User: The target is the KEOPS complex Pcc1-like subunit from Methanobacteriaceae: MDNKNILKNIETIFEVEFNSENHAQIIYNSIKPELSFSRNDRSTTTIQLKNKSIIIEINSKDVVSLRASINSYVRWINLSMEILKI

The starting antibody Fv, numbered sequentially along each chain, is: VH: QVQLVQSGAEVKKPGASVKVSCKGSGYTFTYNYMHWVRQAPGQRLEWIGEIYPPKGITKYNQKFKGRVTLTVDISASTAYMELSSLRSEDTAVYYCARGSPDGILNIWGQGTLVTVSS VL: DVVMTQSPLSLPVTPGEPASISCRSSQSVQESKYFKYLNWYLQKPGQSPQLLIYGASDRASGVPDRFSGSGSGTDFTLKISRVEAEDVGVYYCMQGLQTPHTFGQGTKVEIK

Every structure and binding effect discussed here is computed, not measured.

VL K33 forms a salt bridge with target E11. Is binding diminished in the VL K33->E mutant?

Model: Yes, predicted binding is greatly diminished, and the mutant has no reliable pose on the target. The change puts a negative charge opposite target E11, probably turning attraction into repulsion. The starting sequence remains the working design.

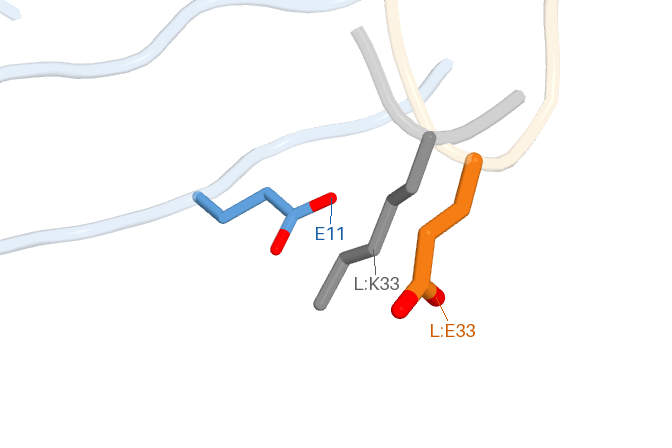
VL K33->E beside target E11, with the old side chain gray, the new one orange and target residues blue. These views use one predicted model apiece and draw its polar contacts as dashes; only those that persist from model to model count as bonds in the text.

User: VL E31 pairs with target K32 and rests against target T46. If VL E31->R were built, would it beat the working design?

Model: Probably not; they are predicted to be about even, so the glutamate stays. Arginine keeps the T46 contact but loses the salt bridge, and VL Y37 loses its hydrogen bond to target K32. That lysine pairs with VH D102 instead, which may compensate.

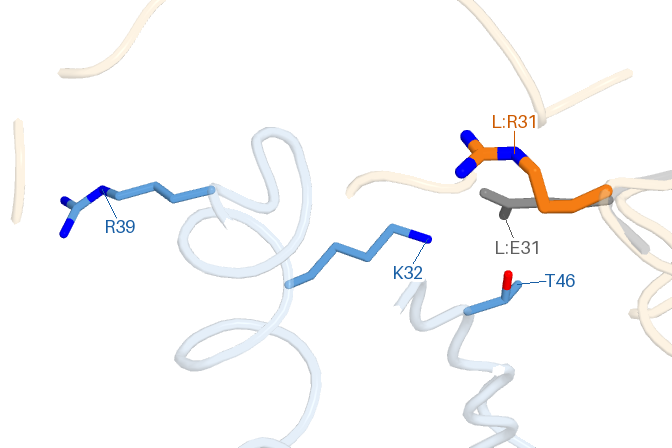
VL E31->R with target K32, R39 and T46.

User: VL F35 lies across target strand residues T46, I47, Q48, I55 and E57. Does the VL F35->V mutant bind less well?

Model: No, it is expected to bind about as well. Valine only grazes target T46, I47 and Q48, and VL Y34 loses its hold on target E11. The contacts do not explain why these losses cost so little. Phenylalanine is retained.

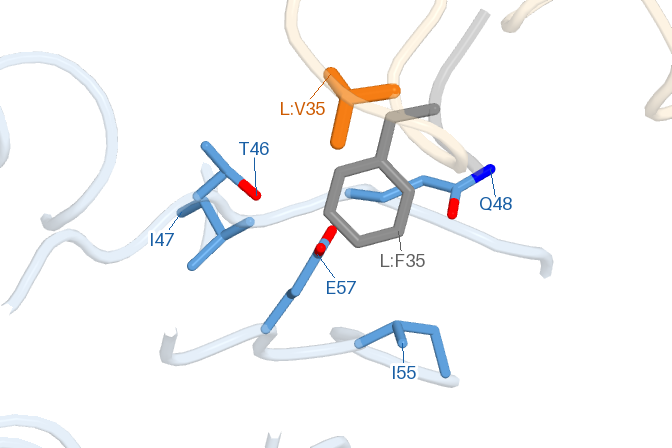
VL F35->V with target T46, I47, Q48, I55 and E57.

User: In CDR-H3, VH D102 sits against target Y28 and hydrogen-bonds to it. Is VH D102->S predicted to give the better binder?

Model: No, it is predicted to be far worse and is dropped. No dependable bound arrangement emerges. Serine is shorter and uncharged, so it may be unable to supply either the hydrogen bond or the packing.

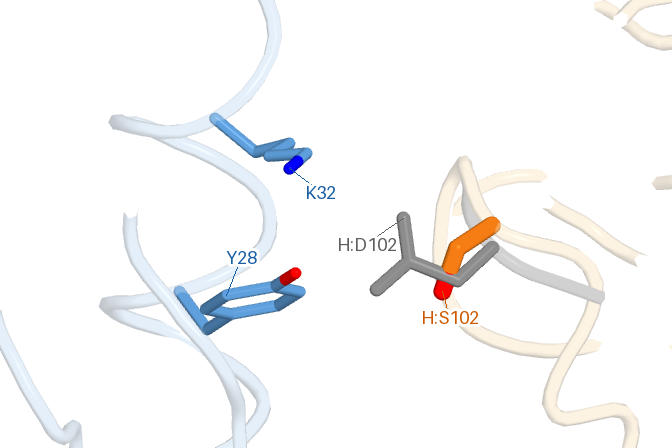
VH D102->S, laid onto the working design's pose, with target Y28 and K32.

User: In the same loop, VH S100 also touches target Y28. Would VH S100->T help or hurt?

Model: It is predicted to help. Threonine keeps the Y28 contact and also reaches target Q25, although VH P101 loses contact with target N29. The added methyl group probably fills space against the target helix. VH T100 joins the working design.

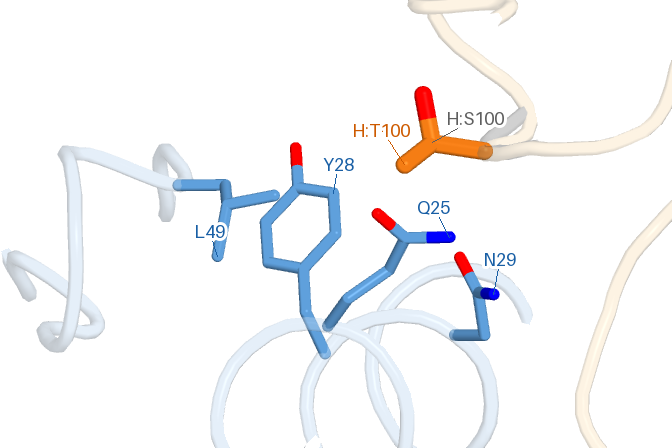
VH S100->T with target Q25, Y28, N29 and L49.

User: VL Y37 hydrogen-bonds to target K32 and the backbone of target I47. Does VL Y37->Q diminish binding?

Model: No, modelled binding is enhanced, and the change is carried forward. Glutamine only brushes target Y28, K32 and Q48. Both hydrogen bonds go, as do those from VH Y31 to target L84 and VL K36 to target Q48.

Meanwhile, VH T28 gains contact with target I26, and VH P101 with target P33. Removing the bulky ring may let VH settle against the helical surface, though the contacts alone do not clearly account for the gain.

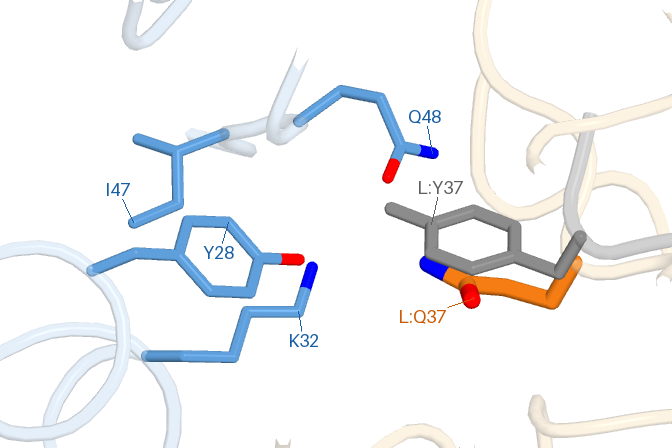
VL Y37->Q with target Y28, K32, I47 and Q48.

User: In CDR-L2, VL D58 lies against target K50 and forms a salt bridge with it. Would a VL D58->W mutant outdo the working design?

Model: Most likely yes, according to the prediction. Tryptophan gives up the charge pair but covers both target Q48 and K50. A broad ring against those long side chains may be worth more than a salt bridge competing with water. The working design now includes VL W58.

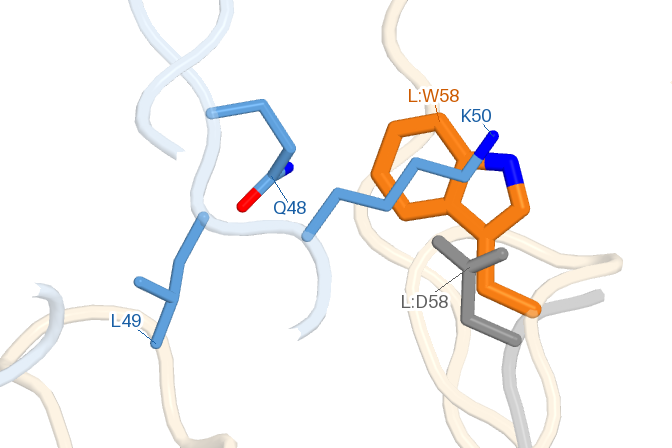
VL D58->W with target Q48, L49 and K50.

User: VH P101 nestles against target K32 and P33. Does the VH P101->T mutant bind less well?

Model: No, computed binding is about the same. Threonine makes only glancing contact with target N29 and K32, which suggests that proline's packing and rigidity are not essential. With nothing gained, proline stays.

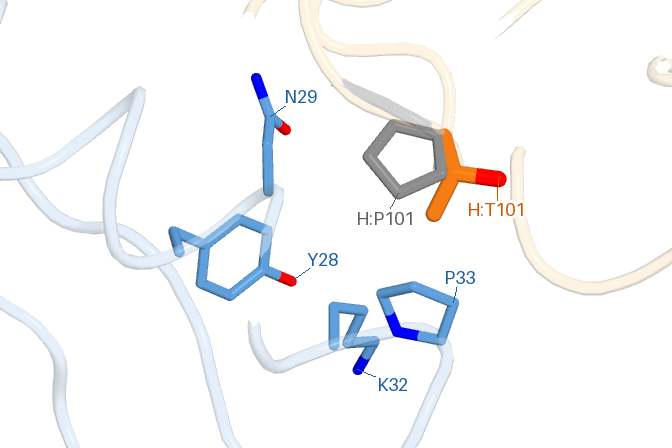
VH P101->T with target Y28, N29, K32 and P33.

User: VH G99 hydrogen-bonds through its backbone to target N29. Is the VH G99->R mutant predicted to be the better binder?

Model: No, it is predicted to be much worse, and it cannot be placed on the target with confidence. A long, charged side chain may crowd the interface or distort CDR-H3, disturbing that backbone bond. Glycine is kept.

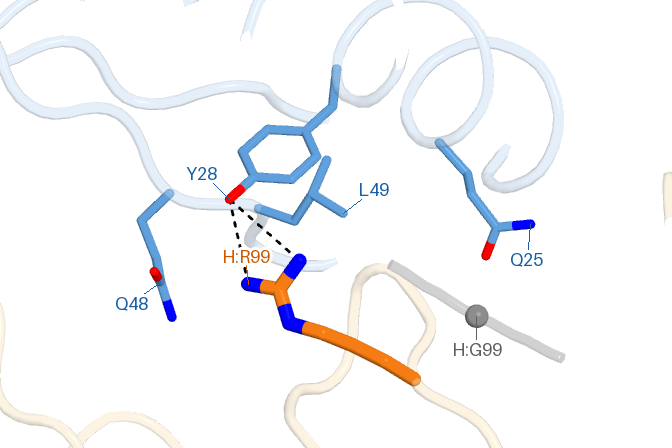
VH G99->R with target Q25, Y28, Q48 and L49.

User: VL K33 still pairs with target E11. Would VL K33->R help or hurt?

Model: Neither, really, in the prediction, so lysine remains. Arginine forms the same salt bridge. Together with the glutamate mutant, this suggests that positive charge matters here more than the shape of the group carrying it.

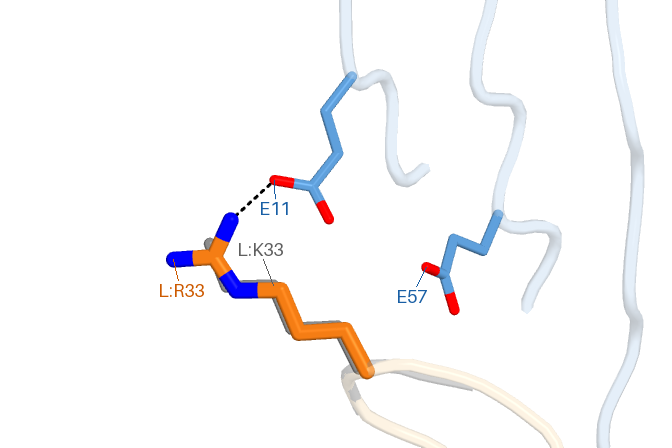
VL K33->R with target E11 and E57.

User: VL S32 touches target T46 and hydrogen-bonds to target E57. Is binding diminished in the VL S32->Y mutant?

Model: Yes, it is predicted to be diminished. Tyrosine loses both interactions and lies against target T44, while VL E31 picks up the T46 contact. The ring probably carries the hydroxyl too far out to bond with E57. The working design keeps serine.

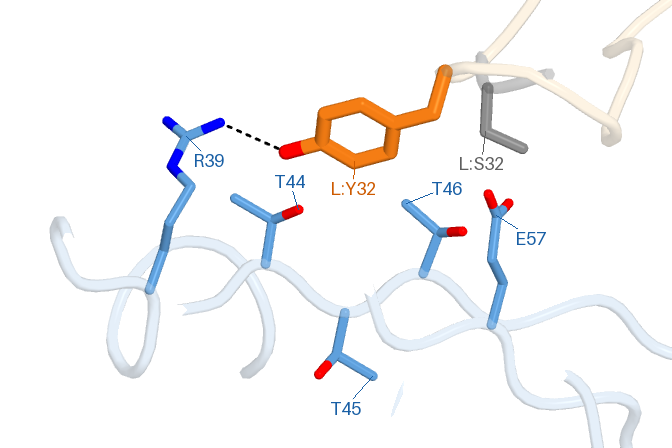
VL S32->Y with target R39, T44, T45, T46 and E57.

User: VH T100 fits against target Q25 and Y28. Assuming VH T100->D were built, would it beat the working design?

Model: Probably not; it is expected to fall far short and is set aside. Aspartate keeps Y28 but loses Q25. VH T28, N32 and Y52 also lose their contacts with the target helix, although VH D102 gains a salt bridge to target K32. Burying a charge where neutral serine and threonine fit is probably costly.

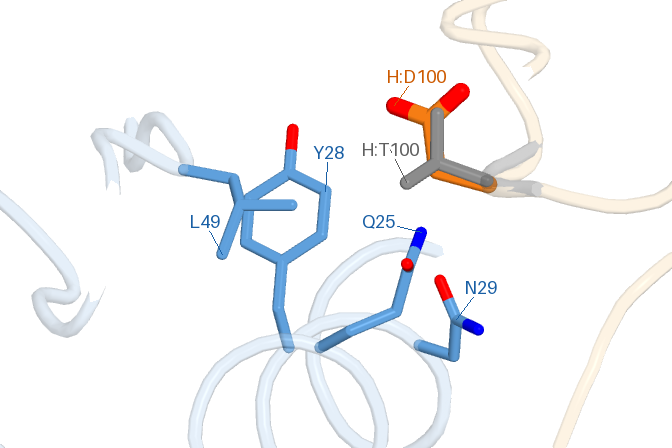
VH T100->D with target Q25, Y28, N29 and L49.

User: In CDR-H1, VH N32 hydrogen-bonds to target Q25. Does the VH N32->Q mutant bind less well?

Model: No, it is modelled as binding just as well. The longer amide hydrogen-bonds to target N22, Q25 and N29, while VH T28 loses contact with target I26. The extra bonds may do little more than replace bonds to water. Asparagine stays.

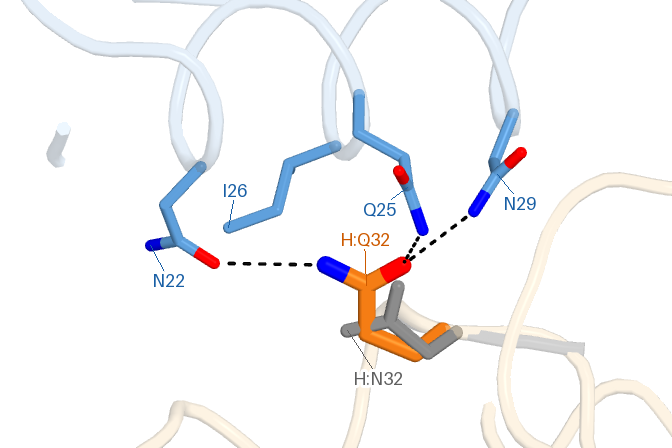
VH N32->Q with target N22, Q25, I26 and N29.

User: VH D102 still has its packing and hydrogen bond with target Y28. Is VH D102->V predicted to bind better?

Model: No, it is predicted to be worse and is not adopted. Valine still leans on target Y28, but its side chain cannot hydrogen-bond. Since serine also fares poorly, the position seems to favor aspartate's combination of reach and a charged hydrogen-bond acceptor.

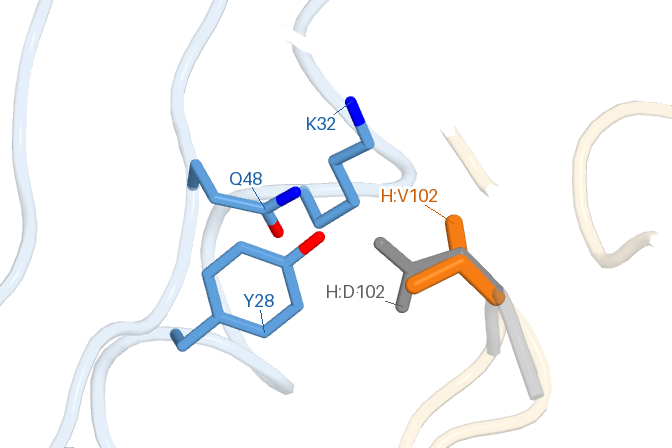
VH D102->V with target Y28, K32 and Q48.

User: VL F35 continues to cover target T46, I47, Q48, I55 and E57. Would VL F35->E help or hurt?

Model: It is predicted to hurt badly, so phenylalanine stays. Glutamate forms a salt bridge with target K32 and still touches T46 and Q48, but leaves I47, I55 and E57. VL Y34 loses target E11, though that also happens with the tolerated valine. The likelier problem is a negative charge near the target's nonpolar I55 and acidic E57.

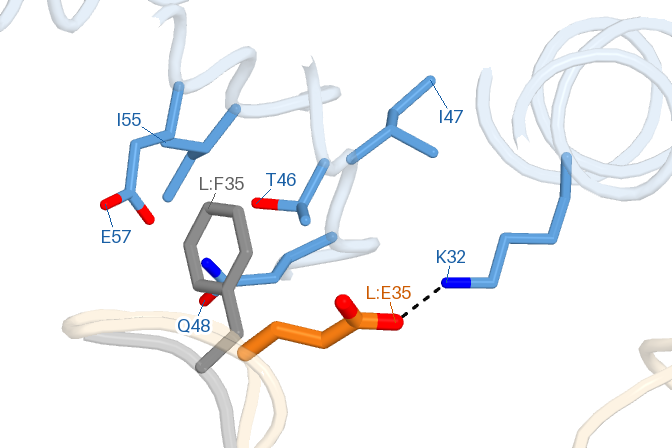
VL F35->E with target K32, T46, I47, Q48, I55 and E57.

User: VL W58 rests on target Q48 and K50. Does VL W58->F diminish binding?

Model: No, predicted binding is undiminished. Phenylalanine covers the same residues, VH I104 gains contact with target L49, and VL Y54 loses a hydrogen bond to target N51. Either aromatic ring appears to serve, and the working design retains tryptophan.

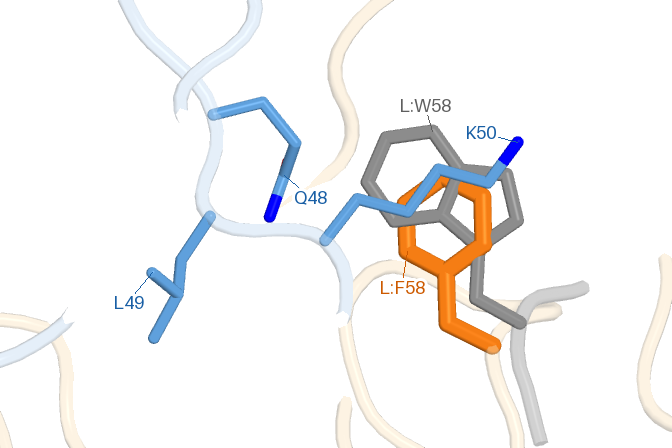
VL W58->F with target Q48, L49 and K50.

User: VH G99 has its backbone bond to target N29. If VH G99->H were built, would it beat the working design?

Model: Probably not; it is computed to fall well behind, with no trustworthy pose, and is discarded. Histidine and arginine differ in shape and usual charge yet fare alike, which points to limited room or a need for glycine's backbone freedom.

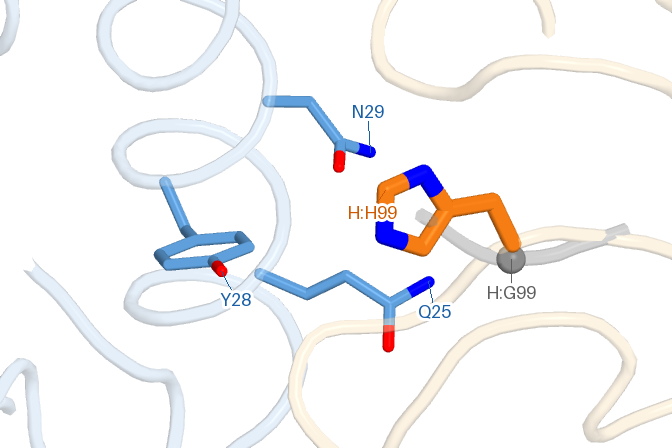
VH G99->H, laid onto the working design's pose, with target Q25, Y28 and N29.

User: Which design comes out best overall?

Model: The one carrying VH S100->T, VL Y37->Q and VL D58->W. It has a confidently modelled interface and is predicted to bind far better than the starting Fv. Its sequence is: VH: QVQLVQSGAEVKKPGASVKVSCKGSGYTFTYNYMHWVRQAPGQRLEWIGEIYPPKGITKYNQKFKGRVTLTVDISASTAYMELSSLRSEDTAVYYCARGTPDGILNIWGQGTLVTVSS VL: DVVMTQSPLSLPVTPGEPASISCRSSQSVQESKYFKQLNWYLQKPGQSPQLLIYGASWRASGVPDRFSGSGSGTDFTLKISRVEAEDVGVYYCMQGLQTPHTFGQGTKVEIK

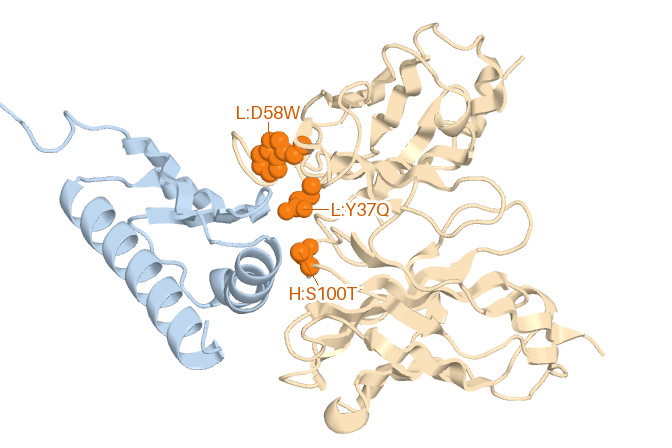
The whole final complex, with the target pale blue, the binder pale orange and the changed side chains as orange spheres.

User: What does this target want from a binder?

Model: Along the target helix bearing Q25, Y28 and N29, the predictions favor a closely fitting CDR-H3: glycine at VH 99, a small neutral residue at VH 100, preferably threonine, and aspartate at VH 102. VH Y31, Y33 and Y52 gather around target N29, and VH K55 pairs with target E34, though no mutant tests these directly.

On the target's strands, they favor a positive charge at VL 33 facing E11, a small hydrogen-bonding residue at VL 32 facing E57, a nonpolar side chain at VL 35, and an aromatic ring at VL 58 over Q48 and K50. Glutamine is preferred to tyrosine at VL 37, while VL 31, VH 32 and VH 101 each tolerate the one alternative tried.

The predictions argue against acidic residues at VL 33, VL 35 and VH 100, and against bulk at VH 99 and VL 32. They also suggest judging a side chain by how it suits its surroundings, since an added hydrogen bond or salt bridge does not by itself improve predicted binding.